# Side-chain replacements in a minibinder against a Robinsoniella protein-tyrosine-phosphatase

The starting design is a helical, 63-residue minibinder modelled against a protein-tyrosine-phosphatase from Robinsoniella.

Starting design: MSQNAREIRGFFVLMAEDPNMTLEERQELYDDLAEENPEYPELIDALKKELDEAFAKARARSQ

Target: MIDIHTHILPETDDGADSLTEAVEMLKICTQSGVTDVVLTPHGNLTEIFPESRQESINNQFKRLEKRLSELNMQINIYKGMEVFASYNLYDKLSAGTIWTLNQSKYLLTEFSFDTDREILFELLQIIESKGLIPVIAHPERYKSIQKNPQIAYDWNRRGYIIQINKGSIAGVFGRAEKETAHLLLDCNLVQVIASDCHHIHSRMPGLKSVYRYISRNYSEGYAQILFNINPERILRDQQVLIINPRVPGSYLY

In silico complex, binder last:
């Protein structure tokens, strides 16, 4: 399995606190059947994470890569970023201070959970104007999506990719996030499931439990798409599969 | 409850709600949860007890 959304990169954000924790999180990934991990520290959050952390991100990636080699660990790590979307995004992309998943056309992006529908659309169009494809992180957590899940259908129709968090499926973030995650899954509006893991003892790494749930309660074919096929297509800069998206019924809410 | 404990319980409950899950599949689920979460033995024991009680109750109703 491939996990495209993780905060395992040490000492760069609110994720792994040390190289030791990062290595232990990657061991948990391996034990869970994850072979490939994209390291997606928060980016474009200058108020929370100073811009000097971008140089630190590159240095921490090299440091972690060296440590994995010393330990003969067979897990593959890739550079990424969870990019906070704002109107300066175009300039940040041009400056190379934010980047895509594994140098692909796929940009993992997040928004404030209370961002208005019209602002979401404007910011996503900035990403598209750069010739990139948005991978929208955890839209089940956004109030606009919880209220109007048909927005996710409109996004899929535009070729935008939806990634949901395993924790939302399990109900870790509450009932609204859980119900929205399941509705999006039921309507074929999800292209990737990822951990969005942060620590060993809180928001833990690994995909085995959620893979087992999707495989059994939806299908093996759907699990293969969400955890293997689409994540691999992202890493290889290939077209992500959007298969038979359905409009969520407004009568459901 | 911790976020990890919520996740473990959340997937257990979601799968245990499947009316077609056999006793063997439930035991396999418990064994998998215990192997994957060695730091949560008390939670796993509580979940196993809940599964065993629910199964015994369902069998009594089918007779």
């Amino acid at each position: 399995m491939i996990d495209i959304h993780t905060h395992i990169l040490p000492e760069t954000d609110d994720g792994a606190d040390s190289l030791t924790e990062a290595v232990e999180m990657l061991k948990i990934c391996t034990q869970s059947g994850v072979t490939d991990v994209v390291l997606t520290p928060h980016g474009n959050l200058t108020e929370i994470f100073p811009e000097s952390r971008q140089e630190s991100i590159n240095n921490q990636f090299k440091r972690l890569e060296k440590r994995l080699s010393e330990l003969n660990m067979q897990i593959n790590i890739y550079k990424g970023m969870e990019v906070f979307a704002s109107y300066n995004l175009y300039d940040k992309l041009s400056a190379g201070t934010i980047w895509t998943l594994n140098q692909s056309k796929y940009l993992l992006t997040e928004f404030s959970f209370d961002t208005d529908r019209e602002i979401l659309f404007e910011l996503l169009q900035i990403i598209e104007s750069k010739g990139l494809i948005p991978v929208i992180a955890h839209p089940e957590r956004y109030k606009s999506i919880q209220k109007n899940p048909q927005i996710a259908y409109d996004w899929n129709r535009r070729g935008y990719i939806i990634q949901i968090n395993k924790g939302s499926i399990a109900g870790v973030f509450g009932r609204a996030e859980k119900e929205t995650a399941h509705l999006l899954l039921d309507c074929n509006l999800v292209q990737v499931i990822a951990s969005d893991c942060h620590h060993i003892h809180s928001r833990m790494p690994g995909l085995k439990s959620v893979y087992r749930y999707i495989s059994r309660n939806y299908s093996e074919g759907y699990a293969q798409i969400l955890f293997n096929i689409n994540p691999e297509r992202i890493l290889r800069d290939q077209q992500v599969l959007i298969i038979n998206p359905r409009v969520p019924g407004s009568y459901l809410y | 409850m911790s976020q990890n404990a919520r996740e473990i319980r959340g997937f257990f409950v979601l799968m245990a709600e499947d009316p077609n899950m056999t006793l063997e599949e439930r035991q396999e689920l418990y064994d998998d949860l215990a192997e994957e979460n060695p730091e949560y033995p008390e939670l796993i024991d509580a979940l196993k007890k809940e599964l065993d009680e629910a199964f015994a109750k369902a069998r009594a109703r089918s007779q």

All structures and effects on binding described here come from computation, not experiment.

On the binder's first helix, Asn4 hydrogen-bonds to the backbone of the target's Ile200–Met204 loop, and Glu7 pairs with target Lys166. Phe11 and Leu14 rest on a largely hydrophobic patch that includes target Ile169 and Tyr213. Binder Asp18, in the following loop, and Glu25, Asp32 and Glu36, on the second helix, form salt bridges along the target helix bearing Lys208, Arg212 and Arg216.

Each candidate is built on and compared with the template, the best design so far. Replacements always refer to the binder.

## 1. p.Asn20Ile + p.Leu33Phe

This variant shows poorer predicted binding. Loop residue 20 loses its marginal contact with target Arg216. On the second helix, Phe33 packs against target Arg212, which leucine only grazed, but binder Met21 and Leu29 lose their packing. The larger ring may disturb its neighbours, although neither replacement is tested alone.

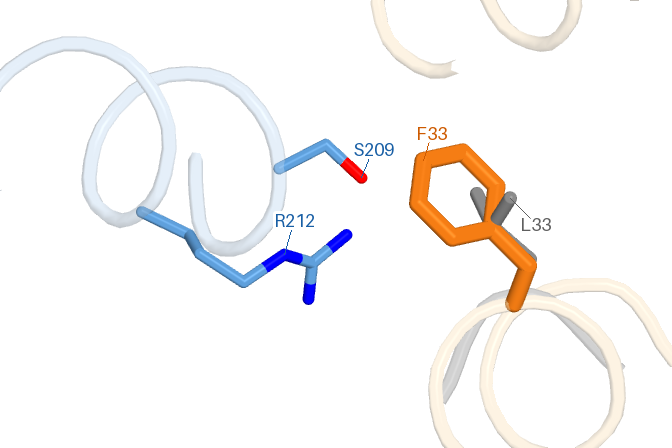
p.Leu33Phe beside target Ser209 and Arg212, with the old side chain gray, the new one orange and target residues blue. Each close-up shows one of several predicted models, with close polar atoms joined by dashes; the discussion ignores those that don't recur across predictions.

## 2. p.Gln3Glu + p.Glu28Ala

The computed effect of this pair on binding is neutral. Like the glutamine, the similarly shaped Glu3 packs against target Val172 and Arg203 and hydrogen-bonds to target Ser202. Binder residue 28 has no stable contact before or after. The template is unchanged.

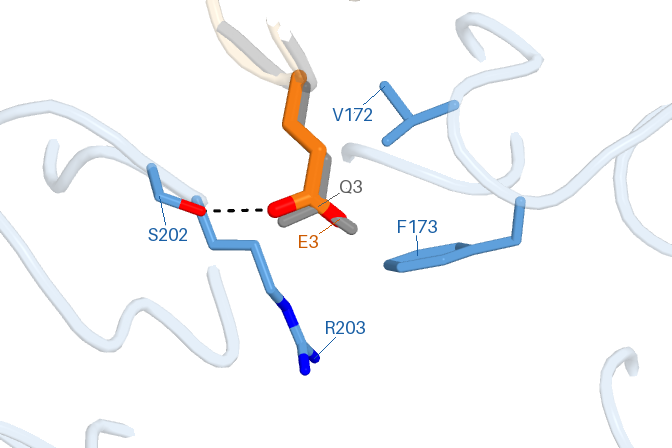
p.Gln3Glu with target Val172, Phe173, Ser202 and Arg203.

## 3. p.Asn20Asp + p.Leu29Met

With these replacements, the complex is predicted to form more readily. Asp20 remains peripheral. Leu29 packed only against target Arg212, whereas the longer, flexible methionine also reaches target Ser209 and Tyr213, a plausible source of the gain. Binder Glu28 acquires a salt bridge to target Arg212, while Ile8 and Phe11 lose some packing. This candidate becomes the template.

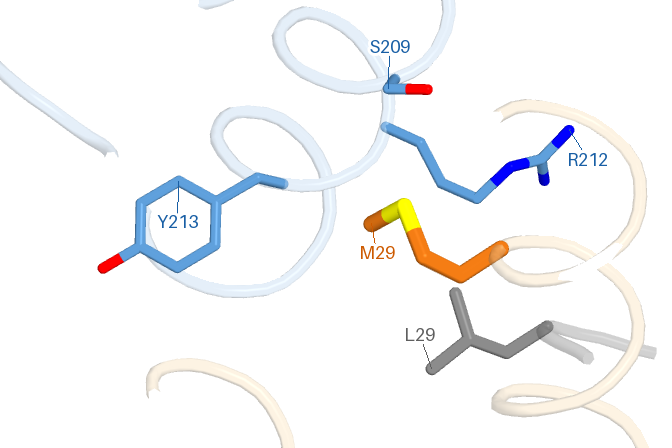
p.Leu29Met with target Ser209, Arg212 and Tyr213.

## 4. p.Asp32Gln + p.Leu33His

The binder bearing this pair is predicted to underperform the template by a wide margin. Neutral Gln32 gives up the aspartate's salt bridges to target Lys208 and Arg212. His33 trades packing on target Ser209 for a hydrogen bond to target Arg212, which apparently cannot compensate.

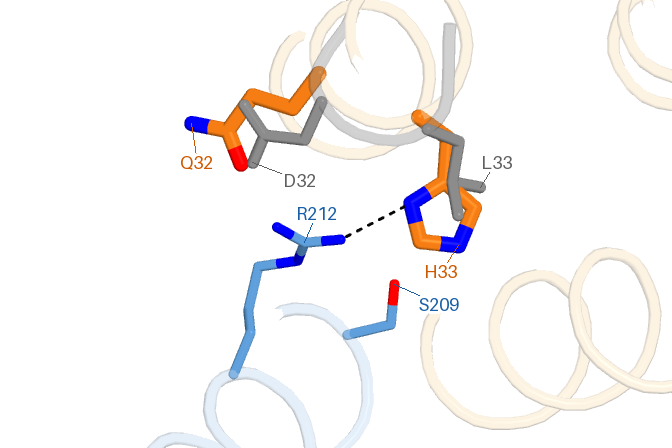
p.Asp32Gln + p.Leu33His near target Ser209 and Arg212, with the old binder laid onto the new pose.

## 5. p.Asp18Glu + p.Leu33Phe

These replacements make the binder bind worse in the model. Glu18 retains the loop's charge but loses the salt bridge to target Arg216, suggesting that length matters here. Phe33 only skims target Ser209, against which leucine packed.

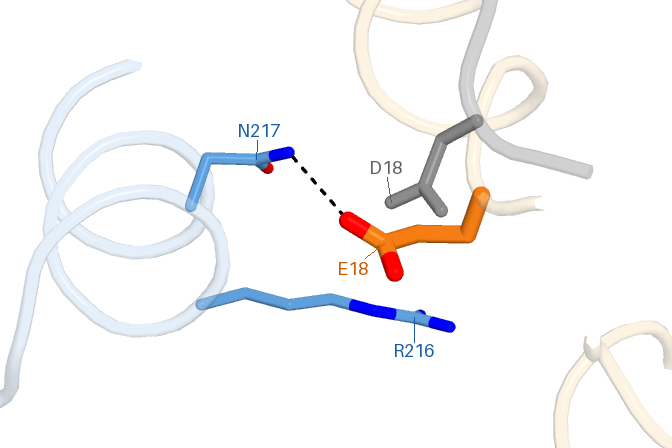
p.Asp18Glu with target Arg216 and Asn217.

## 6. p.Asn4Asp + p.Leu14Gly

This variant shows far poorer predicted binding, and no reliable pose emerges. Aspartate cannot donate side-chain hydrogen bonds to the target backbone as Asn4 can. Glycine removes the side chain covering target Ile169 and Tyr213 and tends to destabilize helices. Either could be responsible.

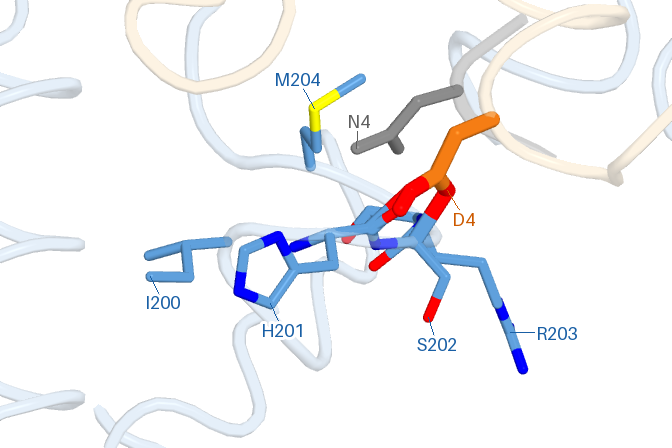
p.Asn4Asp and target residues Ile200 through Met204.

## 7. p.Asp20Glu + p.Met29Phe

The predicted effect on binding is neutral, so the template stays. Residue 20 still only brushes target Arg216. Phe29 preserves packing on target Arg212 and Tyr213, though not Ser209, suggesting that this site accepts more than one large hydrophobic side chain.

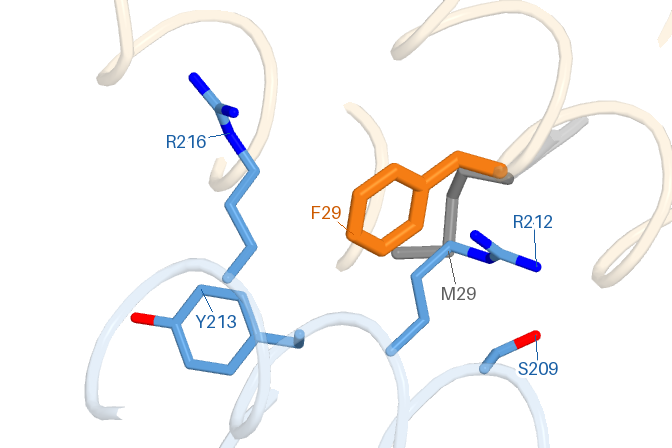
p.Met29Phe with target Ser209, Arg212, Tyr213 and Arg216.

## 8. p.Glu25Gln + p.Glu35Tyr

After these replacements, the modelled complex forms much less readily. Gln25 offers target Arg216 a hydrogen bond in place of a salt bridge. Tyr35 makes no stable contact, whereas the glutamate touched target Gln31 and paired with target Lys208. Removing negative charge opposite this basic helix probably explains the decline.

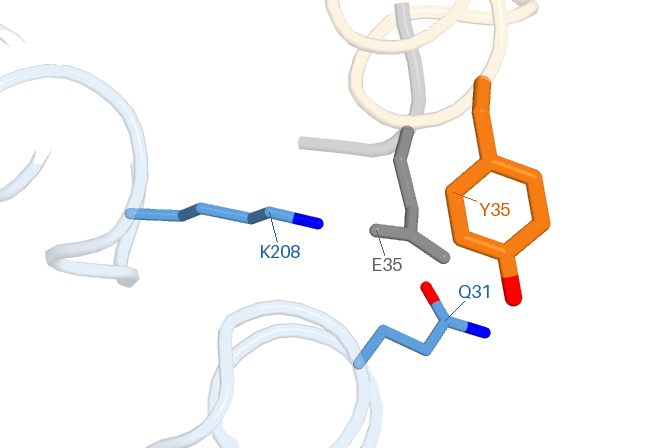
p.Glu35Tyr with target Gln31 and Lys208.

## 9. p.Asp32Glu + p.Pro41Lys

The binder carrying these changes underperforms the template in the prediction. Glu32 keeps the salt bridge to target Arg212 but loses contact with target Lys208 and Ser209, so the shorter aspartate seems to fit better. Residue 41, on the third helix, stays off the interface, though an indirect effect is possible.

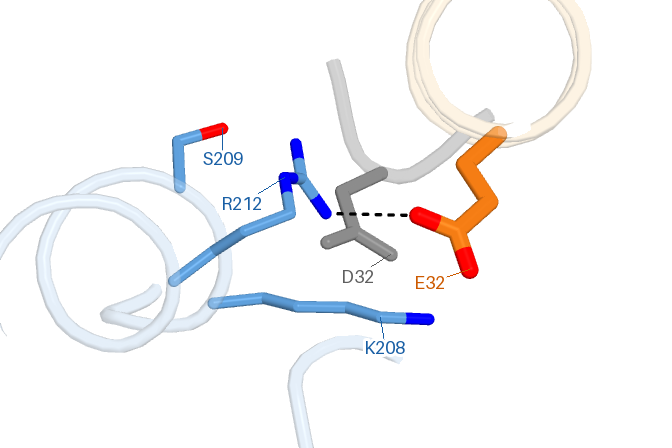
p.Asp32Glu with target Lys208, Ser209 and Arg212.

## 10. p.Gln3Glu + p.Asp32Glu

This pair is expected to make the binder bind worse. Glu3 preserves the glutamine's contacts, while Glu32 again retains only target Arg212. As in candidate 9, binder Glu28 also loses target Arg212, and Met29 loses target Ser209. The repetition points toward position 32, although these secondary losses also accompany unrelated replacements.

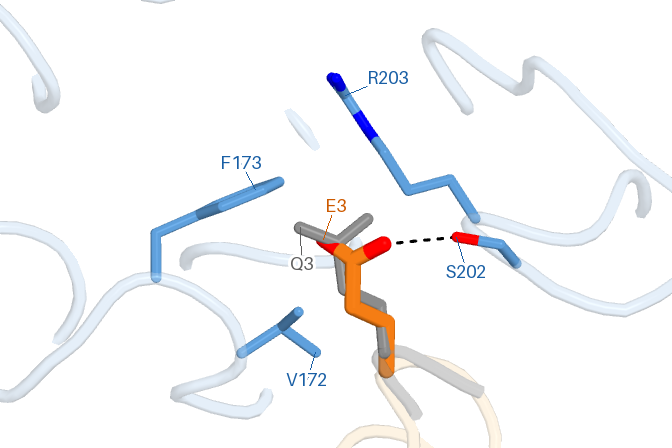
p.Gln3Glu near target Val172, Phe173, Ser202 and Arg203.

## 11. p.Gln3Glu + p.Glu28Ala

On the current template, this variant shows better predicted binding and is carried forward. Glu3 keeps the same partners. Ala28 still packs against target Arg212 but forfeits the salt bridge, and binder Arg6 gains a hydrogen bond to the backbone of target Val172. The contacts do not clearly explain the gain. The same pair is neutral in candidate 2, so its effect may depend on Asp20 or Met29.

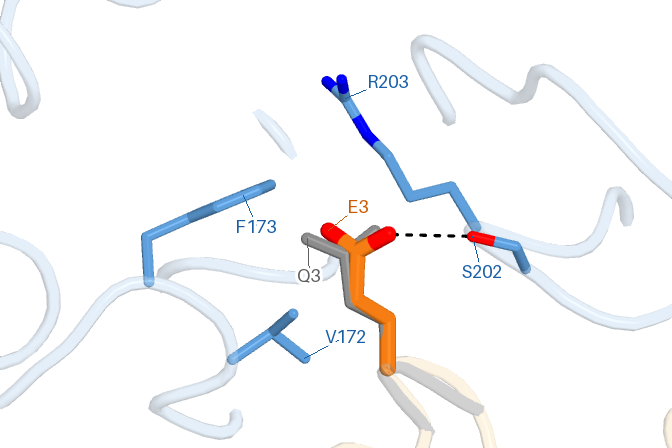
p.Gln3Glu alongside target Val172, Phe173, Ser202 and Arg203.

## 12. p.Asn4Leu + p.Glu25Trp

The computed effect on binding is strongly negative, and the binder cannot be placed with confidence. Leucine lacks the amide that bonds to the target loop's backbone, and bulky tryptophan cannot form the salt bridge to target Arg216. Both losses may contribute.

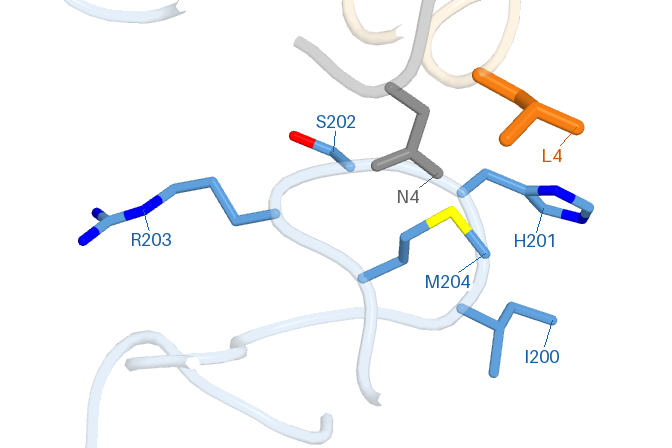
p.Asn4Leu and target residues Ile200 through Met204.

## 13. p.Leu23Glu + p.Asn37Phe

With this pair, the complex is expected to form more readily. Residue 23, on the second helix, has no stable target contact in either form. In the loop after that helix, Phe37 packs against target Met204, which asparagine scarcely reached, while binder Asn4 stops packing there. An aromatic ring suits methionine's nonpolar side chain and is the likelier contributor. This candidate becomes the template.

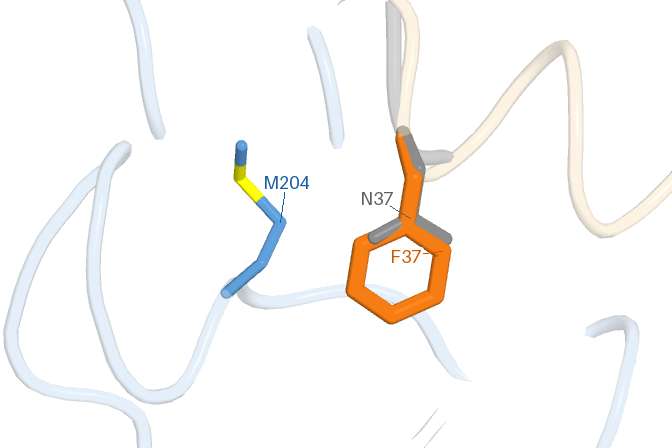
p.Asn37Phe with target Met204.

## 14. p.Glu3Asp + p.Met29Lys

The binder bearing these replacements falls far behind the template in predicted binding. Asp3 retains the glutamate's contacts, but Lys29 only grazes target Ser209, Arg212 and Tyr213. A positive charge beside the target arginine probably fits poorly where methionine and phenylalanine pack well.

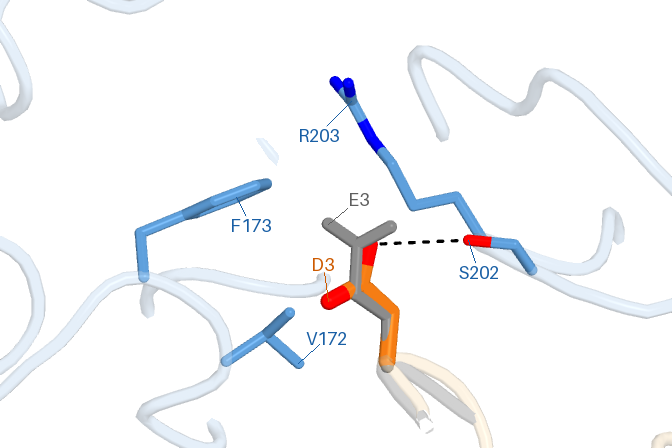
p.Glu3Asp with target Val172, Phe173, Ser202 and Arg203.

## 15. p.Glu7Asp + p.Glu25Ala

These changes make the modelled binder bind much worse. Asp7 still touches target Val172 but appears too short to pair with target Lys166. Ala25 packs against target Arg216 without a salt bridge. Each replacement thus removes a charge pairing, and their shares cannot be separated.

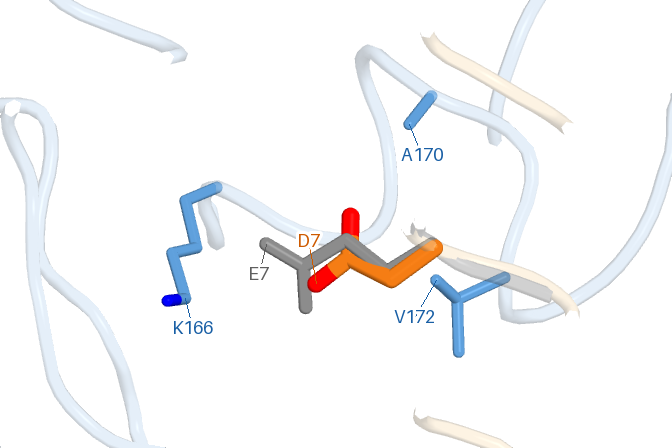
p.Glu7Asp with target Lys166, Ala170 and Val172.

## 16. p.Leu14Pro + p.Pro38Arg

This variant shows far poorer predicted binding, and the pose shifts. Pro14 loses the leucine's packing on target Ile169 and Tyr213 and probably distorts the first helix. Loop residue Arg38 only brushes target Gln31, whereas proline rested on target Ile28.

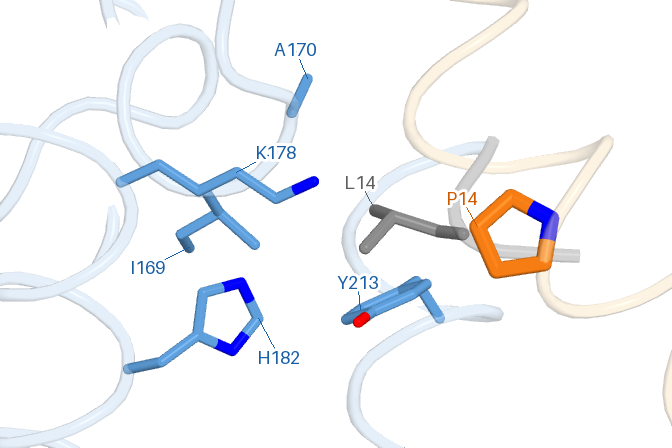
p.Leu14Pro with target Ile169, Ala170, Lys178, His182 and Tyr213.

## What the predictions favor

The best design is candidate 13, which carries p.Gln3Glu + p.Asn20Asp + p.Leu23Glu + p.Glu28Ala + p.Leu29Met + p.Asn37Phe. Its interface is confidently modelled, and its predicted binding is far better than that of the starting design.

Final design: MSENAREIRGFFVLMAEDPDMTEEERQAMYDDLAEEFPEYPELIDALKKELDEAFAKARARSQ

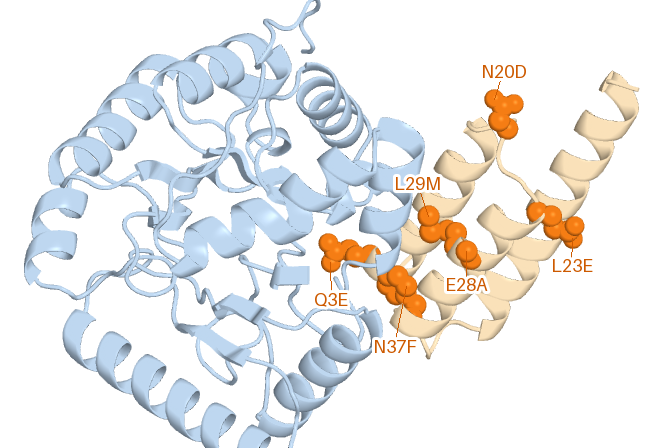
The final complex, with the target pale blue, the binder pale orange and side chains that differ from the start as orange spheres.

Because replacements come in pairs, preferences at single positions are inferences. The predictions favor an amide at binder position 4 for the target's loop backbone. They also favor acids of suitable length: Glu7 for target Lys166, Asp18 and Glu25 for target Arg216, and Asp32 between target Lys208 and Arg212. Binder Phe11 and Glu36 make extensive contacts but are never varied.

Hydrophobic side chains are favored at binder position 14 (leucine, against target Ile169 and Tyr213), position 29 (methionine or phenylalanine, against target Arg212 and Tyr213) and position 37 (phenylalanine, against target Met204). Binder positions 3, 20 and 28 appear more tolerant.

The models argue against replacing binder Asn4, neutralizing residues 25, 32 or 35, or changing the length of the acids at 7, 18 and 32. They likewise disfavor glycine or proline at 14, lysine at 29, and a ring in place of Leu33.